Engineer: The target is a VapA/VapB family virulence-associated protein from an unclassified Streptomyces.

Target sequence: MTEQKTHRTVSPEIVAHDFATSMHGAMDQRKIDATVEALLSSQTGYPATLTTWGAPLPWTKFEVAITGGKTFRGGIWRGNGNRIARPGDDTESAPGMVYTDDIDALYNNTVSCQYNATVAYVNINWFDGDSNLLGNFQAATPSTLVGVGGGSGSWS

Starting minibinder: MISDEELKKLLIELLEELAKRHPEEKEKAYQIIEGVRKGKIDREDAKHIYPFVWRQLGLYGIPDLN

The two are predicted to dock like this:
């Protein structure tokens, strides 16, 4: 097995549409539109690993570790109608990519995140204090954390 | 440095306010309150839940919890 077989992509159009749908009415439409544009655009990609902790709580801890870089540590307040179906192991990991056009701004200014996952993919979006998108994580191999939610954390 | 007990108290108070102002979040807020009381929410998680809830309430500036 090679590193290229451990990270896959899903159609960015599907991810962007699902983000816009889930955030409609919950986020300024101009910020939603800017995030959609970023999800559809080319940005520098950084290999990364998502780790989630299994728990039957509405707050789910997770980390995204950029290979050779910093790690986002935070969690997700799970949205209505979606829940983690199984009590799981203490952790699960999935390979993916972090995309950003300014990795230093991502590291220094992230305060909040939005999680969006189906059986086909995981997408995590990171925002500064003004809800400007700083970067996003994408993986085609979802963990058991299916659903949507908002959260917080920081890179260190 | 805020103690674990002080952080738990502040978090519970904030979650009770979330439940009052956002009834759609009430059940989840009380699940987290129960988790805090049973010791299922560690300090790291509490320090990330607090600013999330603070923003959901539309409050300015996040208090320094350190």
């Amino acid at each position: 097995m090679t590193e290229q077989k451990t990270h896959r992509t899903v159609s960015p159009e599907i991810v962007a549409h699902d983000f816009a749908t889930s955030m409609h009415g919950a986020m300024d439409q101009r910020k939603i539109d800017a995030t959609v544009e970023a999800l559809l655009s080319s940005q520098t990609g950084y290999p990364a690993t998502l780790t989630t902790w299994g728990a039957p709580l509405p707050w789910t801890k997770f980390e995204v570790a950029i290979t050779g870089g910093k790690t986002f540590r935070g969690g997700i307040w799970r949205g209505n109608g979606n829940r983690i179906a199984r009590p799981g192991d203490d952790t699960e990991s999935a390979p993916g990519m972090v995309y950003t056009d300014d990795i230093d701004a991502l590291y220094n200014n992230t305060v909040s995140c939005q999680y969006n996952a189906t059986v086909a993919y995981v997408n995590i979006n990171w925002f500064d204090g003004d809800s400007n998108l700083l970067g996003n994580f994408q993986a085609a191999t979802p963990s058991t954390l299916v659903g949507v939610g908002g959260g917080s954390g920081s890179w260190s | 440095m805020i103690s674990d007990e002080e952080l738990k108290k502040l978090l519970i108070e904030l979650l009770e306010e979330l439940a009052k102002r956002h009834p759609e979040e009430k059940e989840k807020a009380y699940q987290i309150i129960e988790g805090v009381r049973k010791g299922k929410i560690d300090r790291e998680d509490a320090k990330h839940i607090y600013p999330f809830v603070w923003r959901q309430l539309g409050l300015y500036g996040i208090p320094d919890l350190n």

Analyst: All structures and outcomes here are computed predictions, untested by experiment.

Engineer: Does H22M/H48F improve the binder's affinity?

Analyst: No, predicted affinity drops sharply. In the parent, meaning the best design so far, His48 lies against target Trp59, Gly74 and Gly153, its backbone hydrogen-bonding to Ser152. Binder His22, in a loop, makes no lasting contact. The candidate cannot be placed reliably, so neither replacement can be singled out.

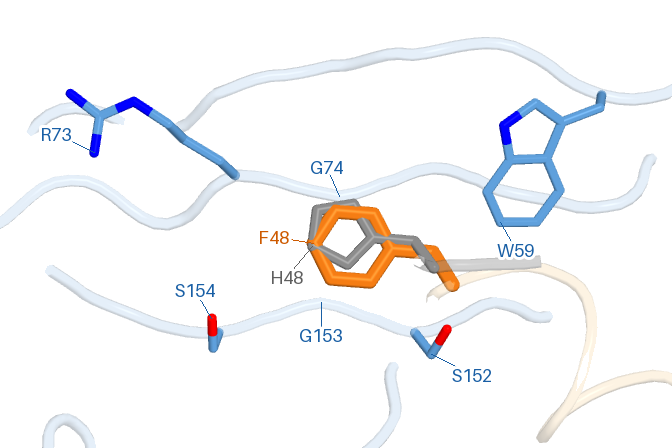
H48F beside target Trp59, Gly74 and Ser152, with the old side chain gray, the new one orange and target residues blue. The close-ups each come from a single predicted structure, whose polar contacts are dashed; the discussion ignores those that don't recur across predictions.

Engineer: What's the binding verdict on K28E/E44L?

Analyst: Unfavorable: much weaker predicted binding. The parent's Lys28 touches target Pro58 and Trp77 and hydrogen-bonds to Asn80 and the Arg78 backbone, while binder Glu44 forms a salt bridge with target Lys61. No dependable pose emerges, but reversing one charge and removing another plausibly breaks those polar links.

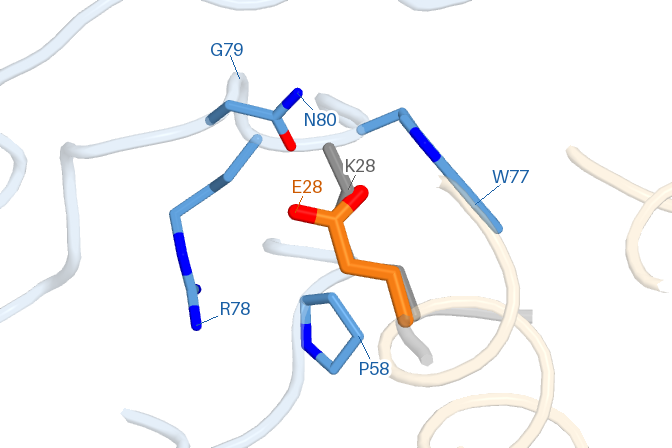
K28E, overlaid on the parent's pose, near target Pro58, Trp77, Arg78 and Asn80.

Engineer: Would one anticipate I32V/F52H binding less well than the parent?

Analyst: No, comparable binding is anticipated. Binder Val32 still meets target Pro58 and Trp77, and binder His52 keeps phenylalanine's contacts with target Trp59, Trp77, Gly150 and Gly151. Another flat ring apparently suffices in this setting. The parent stays.

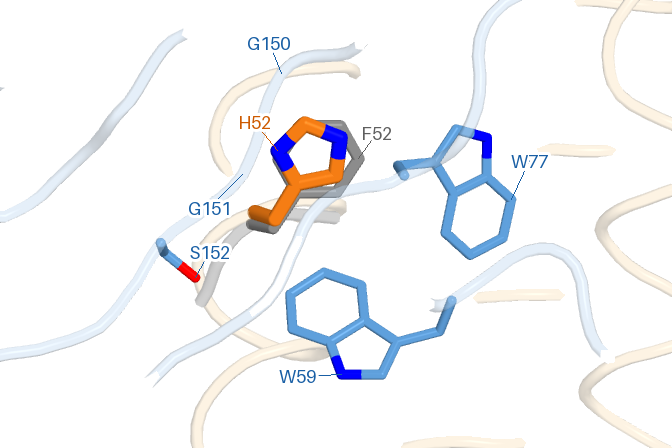
F52H among target Trp59, Trp77, Gly150 and Gly151.

Engineer: Rate L18W/R55W: helps, hurts, or neutral?

Analyst: Hurts badly, by prediction. The parent's Leu18 rests on target Trp77, and its Arg55 hydrogen-bonds to the backbone of target Val111. Tryptophans may be too bulky here, though there is no trustworthy complex to show it.

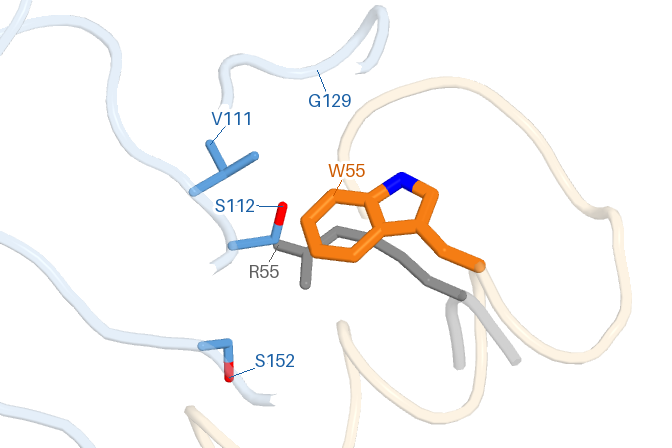
R55W near target Val111, Ser112 and Gly129.

Engineer: Does E6K/P51I improve affinity?

Analyst: Yes, predicted affinity rises greatly, and this becomes the parent. Binder Pro51 only grazes target Ser152, whereas Ile51 packs against it. Binder Asp45 gains a hydrogen bond to target Trp59, and binder Arg55 one to the target's Gly129 backbone. Removing proline may also steady the binder's third helix. Its position 6 has no lasting contact either way, but the replacements' shares aren't separated.

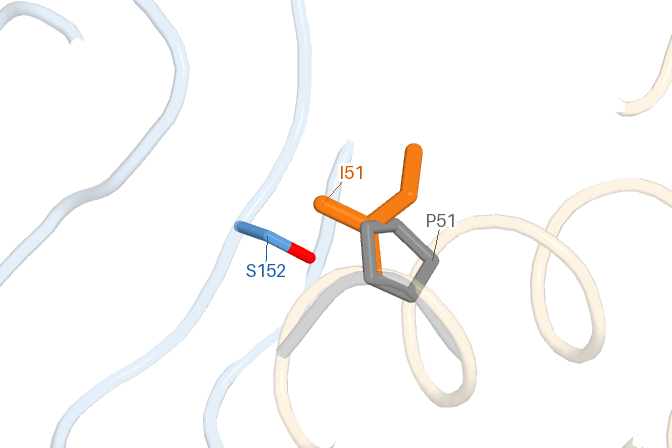
P51I beside target Ser152.

Engineer: What's the verdict on A29Q/I62A?

Analyst: Unfavorable: much weaker modelled binding. Binder Gln29 presses on target Trp77, which alanine only brushes, but binder Leu18 loses that ring. Shortening binder Ile62 also gives up target Val111. The new contact seems poor compensation for the lost hydrophobic packing.

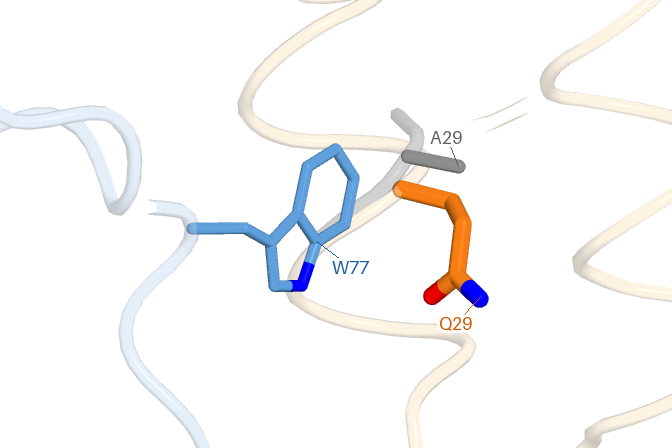
A29Q beside target Trp77.

Engineer: Should K28R/I49M bind less well than the parent?

Analyst: Yes, weaker binding is expected. Binder Arg28 keeps lysine's packing but hydrogen-bonds to target Asn80 instead of the Arg78 backbone. Binder Met49 retains target Trp59 and loses Trp77. Preserving charge and hydrophobicity apparently isn't enough when the shapes change.

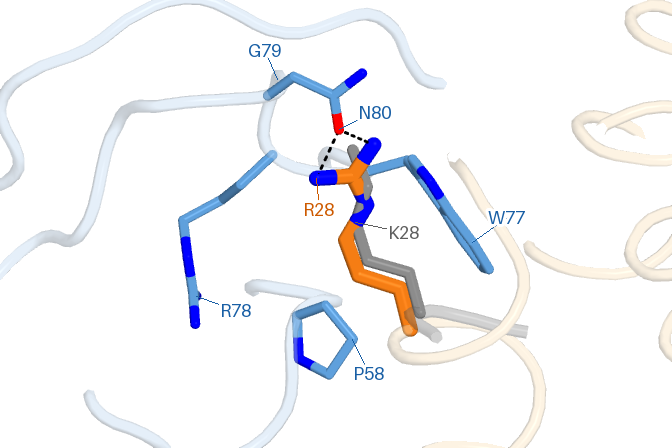
K28R near target Trp77, Arg78 and Asn80.

Engineer: How does H48Y/F52I rate?

Analyst: It hurts predicted binding severely. The parent's His48 and Phe52 both touch target Trp59 and lie over strand glycines, whose lack of side chains leaves room for flat rings. Branched isoleucine or tyrosine's hydroxyl may fit poorly, but the candidate's placement is too uncertain to tell.

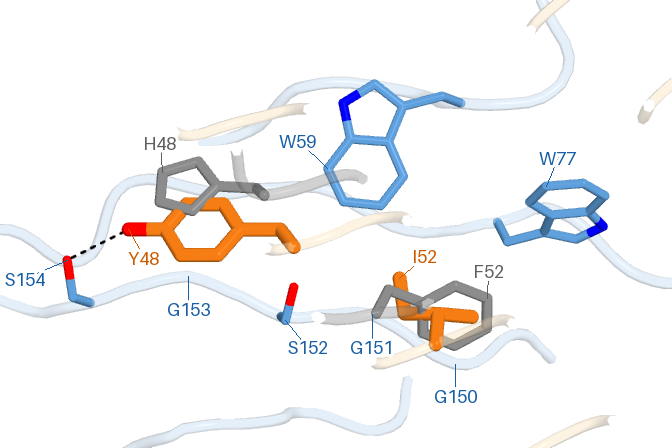
H48Y/F52I near target Trp59, Trp77, Gly151 and Gly153.

Engineer: Does E25D/I51V raise affinity?

Analyst: No, predicted affinity is steady. Binder Asp25 keeps the hydrogen bond to target Trp77, and binder Val51 still reaches target Ser152. Both shorter side chains seem adequate here, but neither is carried forward.

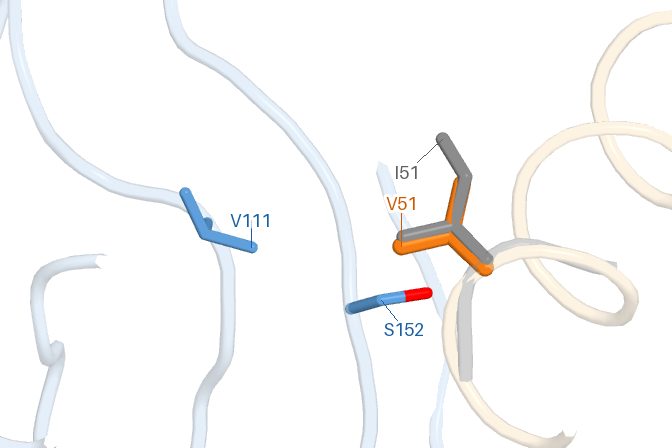
I51V near target Val111 and Ser152.

Engineer: What's the binding verdict on E25D/I49R?

Analyst: Unfavorable: far weaker computed binding, with no reliable pose. Since the previous candidate tolerates E25D, suspicion falls on I49R. The parent's Ile49 nestles against target Trp59 and Trp77, where burying a long, charged side chain is probably costly.

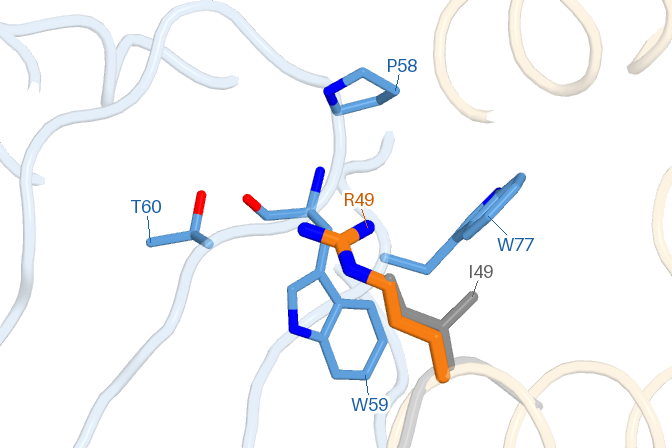
I49R, overlaid on the parent's pose, near target Trp59 and Trp77.

Engineer: Would one anticipate weaker binding from H48F/Y60P?

Analyst: No, better binding is predicted, and this becomes the parent. Binder Phe48 keeps histidine's contacts and adds packing against target Ser152 and Ser154. Its hydrogen bond survives because it comes from the backbone. Binder position 60 makes no stable contact before or after. The larger ring plausibly covers the strand better, though the loop proline may contribute. The earlier H22M/H48F loss may therefore reflect H22M or the different parent.

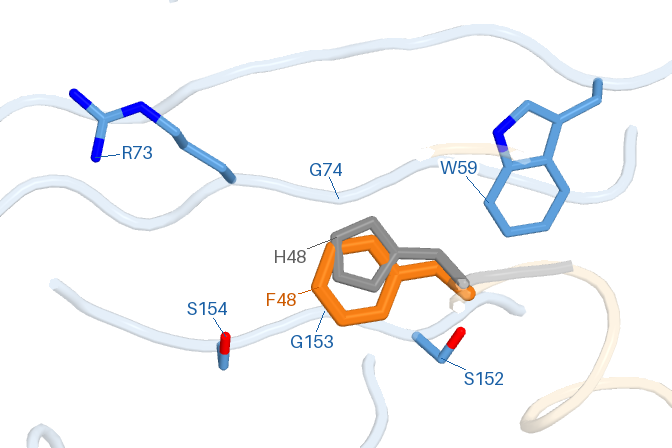
H48F beside target Trp59, Gly74, Ser152 and Ser154.

Engineer: Rate L18P/F52A: helps, hurts, or neutral?

Analyst: Hurts predicted binding greatly. Binder Pro18 loses target Trp77 and may distort its own helix. Binder Ala52 retains only target Gly151, giving up both tryptophans and Gly150. Despite some new contacts elsewhere, binder Glu25 loses its hydrogen bond, and binder Asp42 and Glu44 their salt bridges to target Lys61, suggesting a shifted interface.

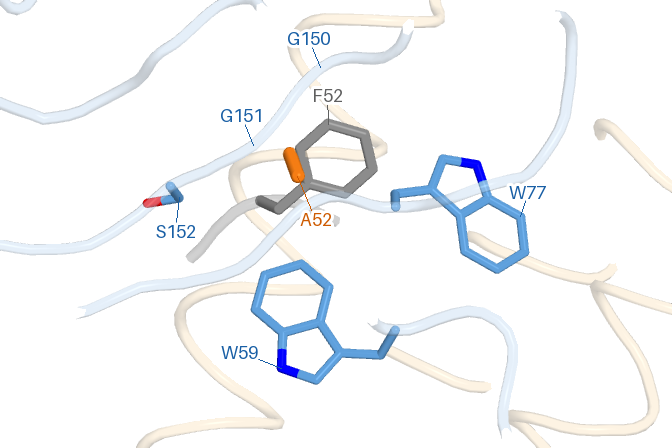
F52A among target Trp59, Trp77 and Gly151.

Engineer: Does F48M/R55K improve affinity?

Analyst: No, computed affinity falls steeply. Binder Met48 lacks the ring's packing against target Ser152 and Ser154. Binder Lys55 touches target Ser112, abandoning Val111 and the Gly129 backbone hydrogen bond. Flexible chains seem poor substitutes for a flat ring and arginine's broad hydrogen-bonding tip.

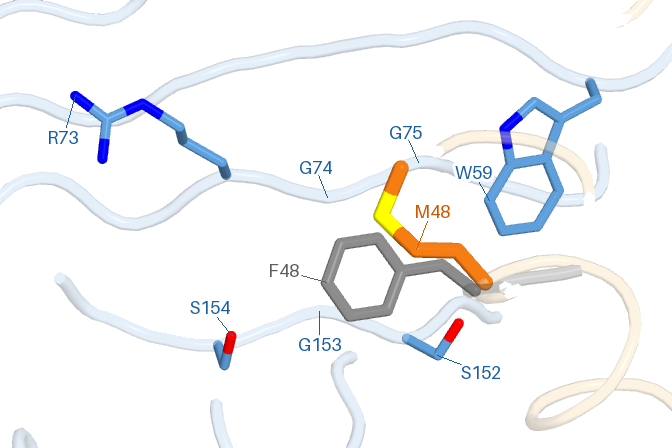
F48M near target Trp59, Ser152 and Ser154.

Engineer: And the verdict on I51V/F52H?

Analyst: Unfavorable: far weaker predicted binding, without a credible pose. The parent's Ile51 contacts target Ser152, and its Phe52 spans target Trp59 and Trp77. Each replacement appears in an earlier neutral candidate, so the contacts don't explain this. Changing both neighbours together, or in this parent, may matter.

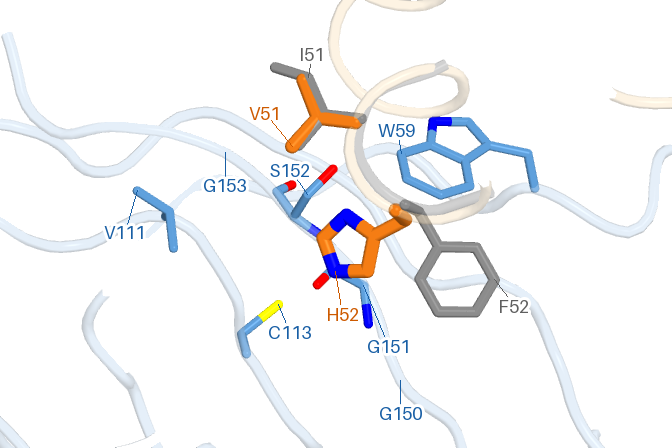
I51V/F52H, overlaid on the parent's pose, near target Trp59, Gly151 and Ser152.

Engineer: Would D42S/E44W be expected to bind less well?

Analyst: Yes, much weaker binding is expected. Binder Asp42 and Glu44 both pair with target Lys61, and the glutamate also lies against target Arg73. The candidate has no settled placement, but losing both acids beside these positive residues is a likely cause.

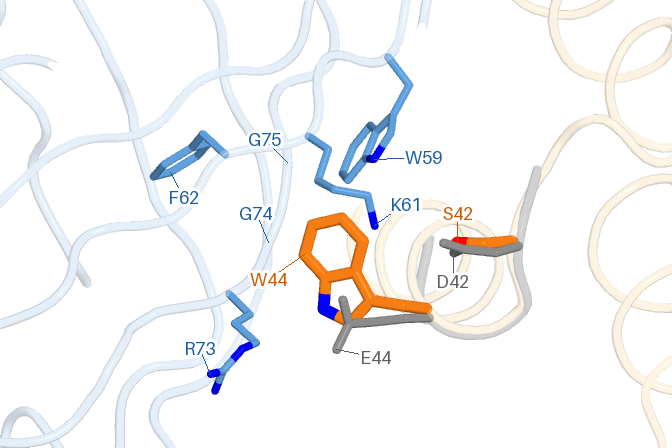
D42S/E44W, overlaid on the parent's pose, near target Lys61 and Arg73.

Engineer: Does L15F/D45Y help, hurt, or do neither?

Analyst: It hurts modelled binding heavily. The parent's Leu15 touches target Trp77, while its Asp45 hydrogen-bonds to target Trp59 and pairs with Lys61. Tyrosine removes that charge, and either ring could crowd the site, though no reliable structure confirms it.

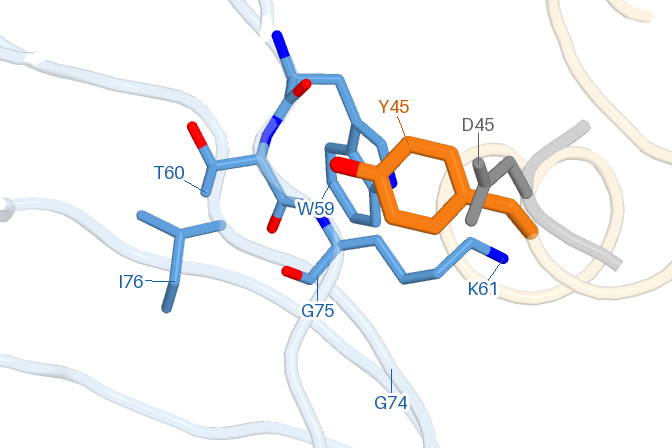
D45Y, overlaid on the parent's pose, near target Trp59 and Lys61.

Engineer: Does E25V/F48L raise affinity?

Analyst: No, predicted affinity drops a long way. Binder Val25 cannot make glutamate's hydrogen bond and scarcely reaches target Trp77. Binder Leu48 loses target Gly153 and Ser154, and binder Glu44 loses its salt bridge. Hydrophobicity alone seems insufficient.

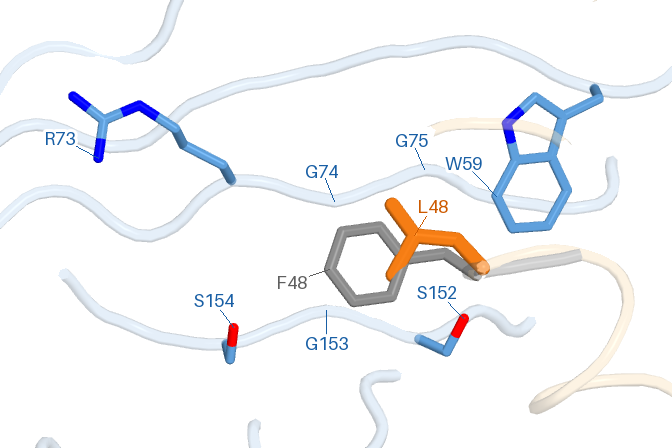
F48L near target Trp59, Gly153 and Ser154.

Engineer: What's the binding verdict on K28Q/R55Y?

Analyst: Unfavorable: much weaker predicted binding. The parent's Lys28 and Arg55 hydrogen-bond to the target backbone at Arg78 and Gly129, respectively. Long, positive side chains suit backbone oxygens, and these neutral ones may not reproduce the links, though the pose is too uncertain to say.

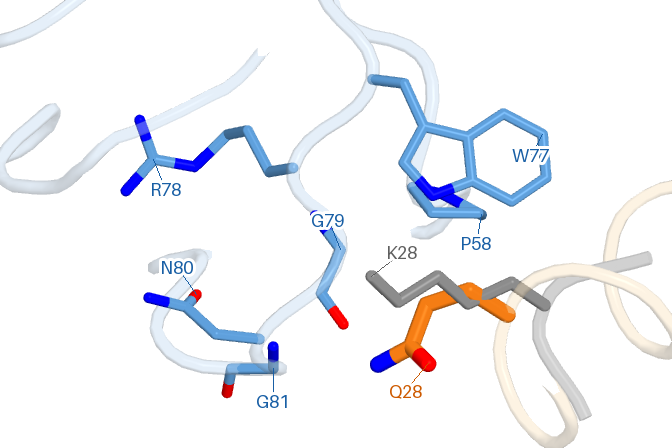
K28Q near target Pro58, Trp77 and Arg78.

Engineer: Which design is best overall?

Analyst: The one carrying E6K/H48F/P51I/Y60P, predicted to bind far better than the start, with a confidently modelled interface.

Its sequence: MISDEKLKKLLIELLEELAKRHPEEKEKAYQIIEGVRKGKIDREDAKFIYIFVWRQLGLPGIPDLN

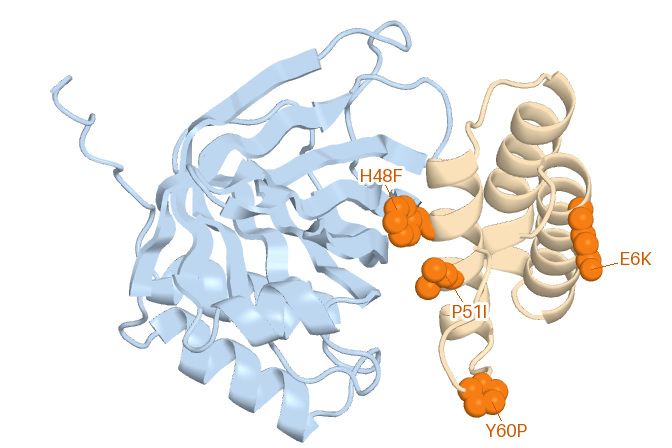
The whole final complex, with the target pale blue, the binder pale orange and side chains that differ from the start as orange spheres.

Engineer: What does this target want from a binder?

Analyst: The predictions favor covering target Trp59, Trp77 and the nearby glycine-rich strand. Binder Phe48 and Phe52 supply flat rings, supported by aliphatic Leu15, Leu18, Ile32 and Ile49. Binder Ile51 packs against target Ser152, and binder Ile62 against target Val111.

Around that core, they favor acids at binder positions 42, 44 and 45 facing target Lys61, a hydrogen-bond acceptor at binder position 25 for target Trp77, and binder Lys28 and Arg55 reaching the target's backbone.

Because replacements come in pairs, these preferences are inferences. The predictions disfavor removing the rings, putting charge at binder position 49, and trading the charged contacts for neutral or bulky groups. Even replacements tolerated in separate candidates can weaken modelled binding when combined in a new parent.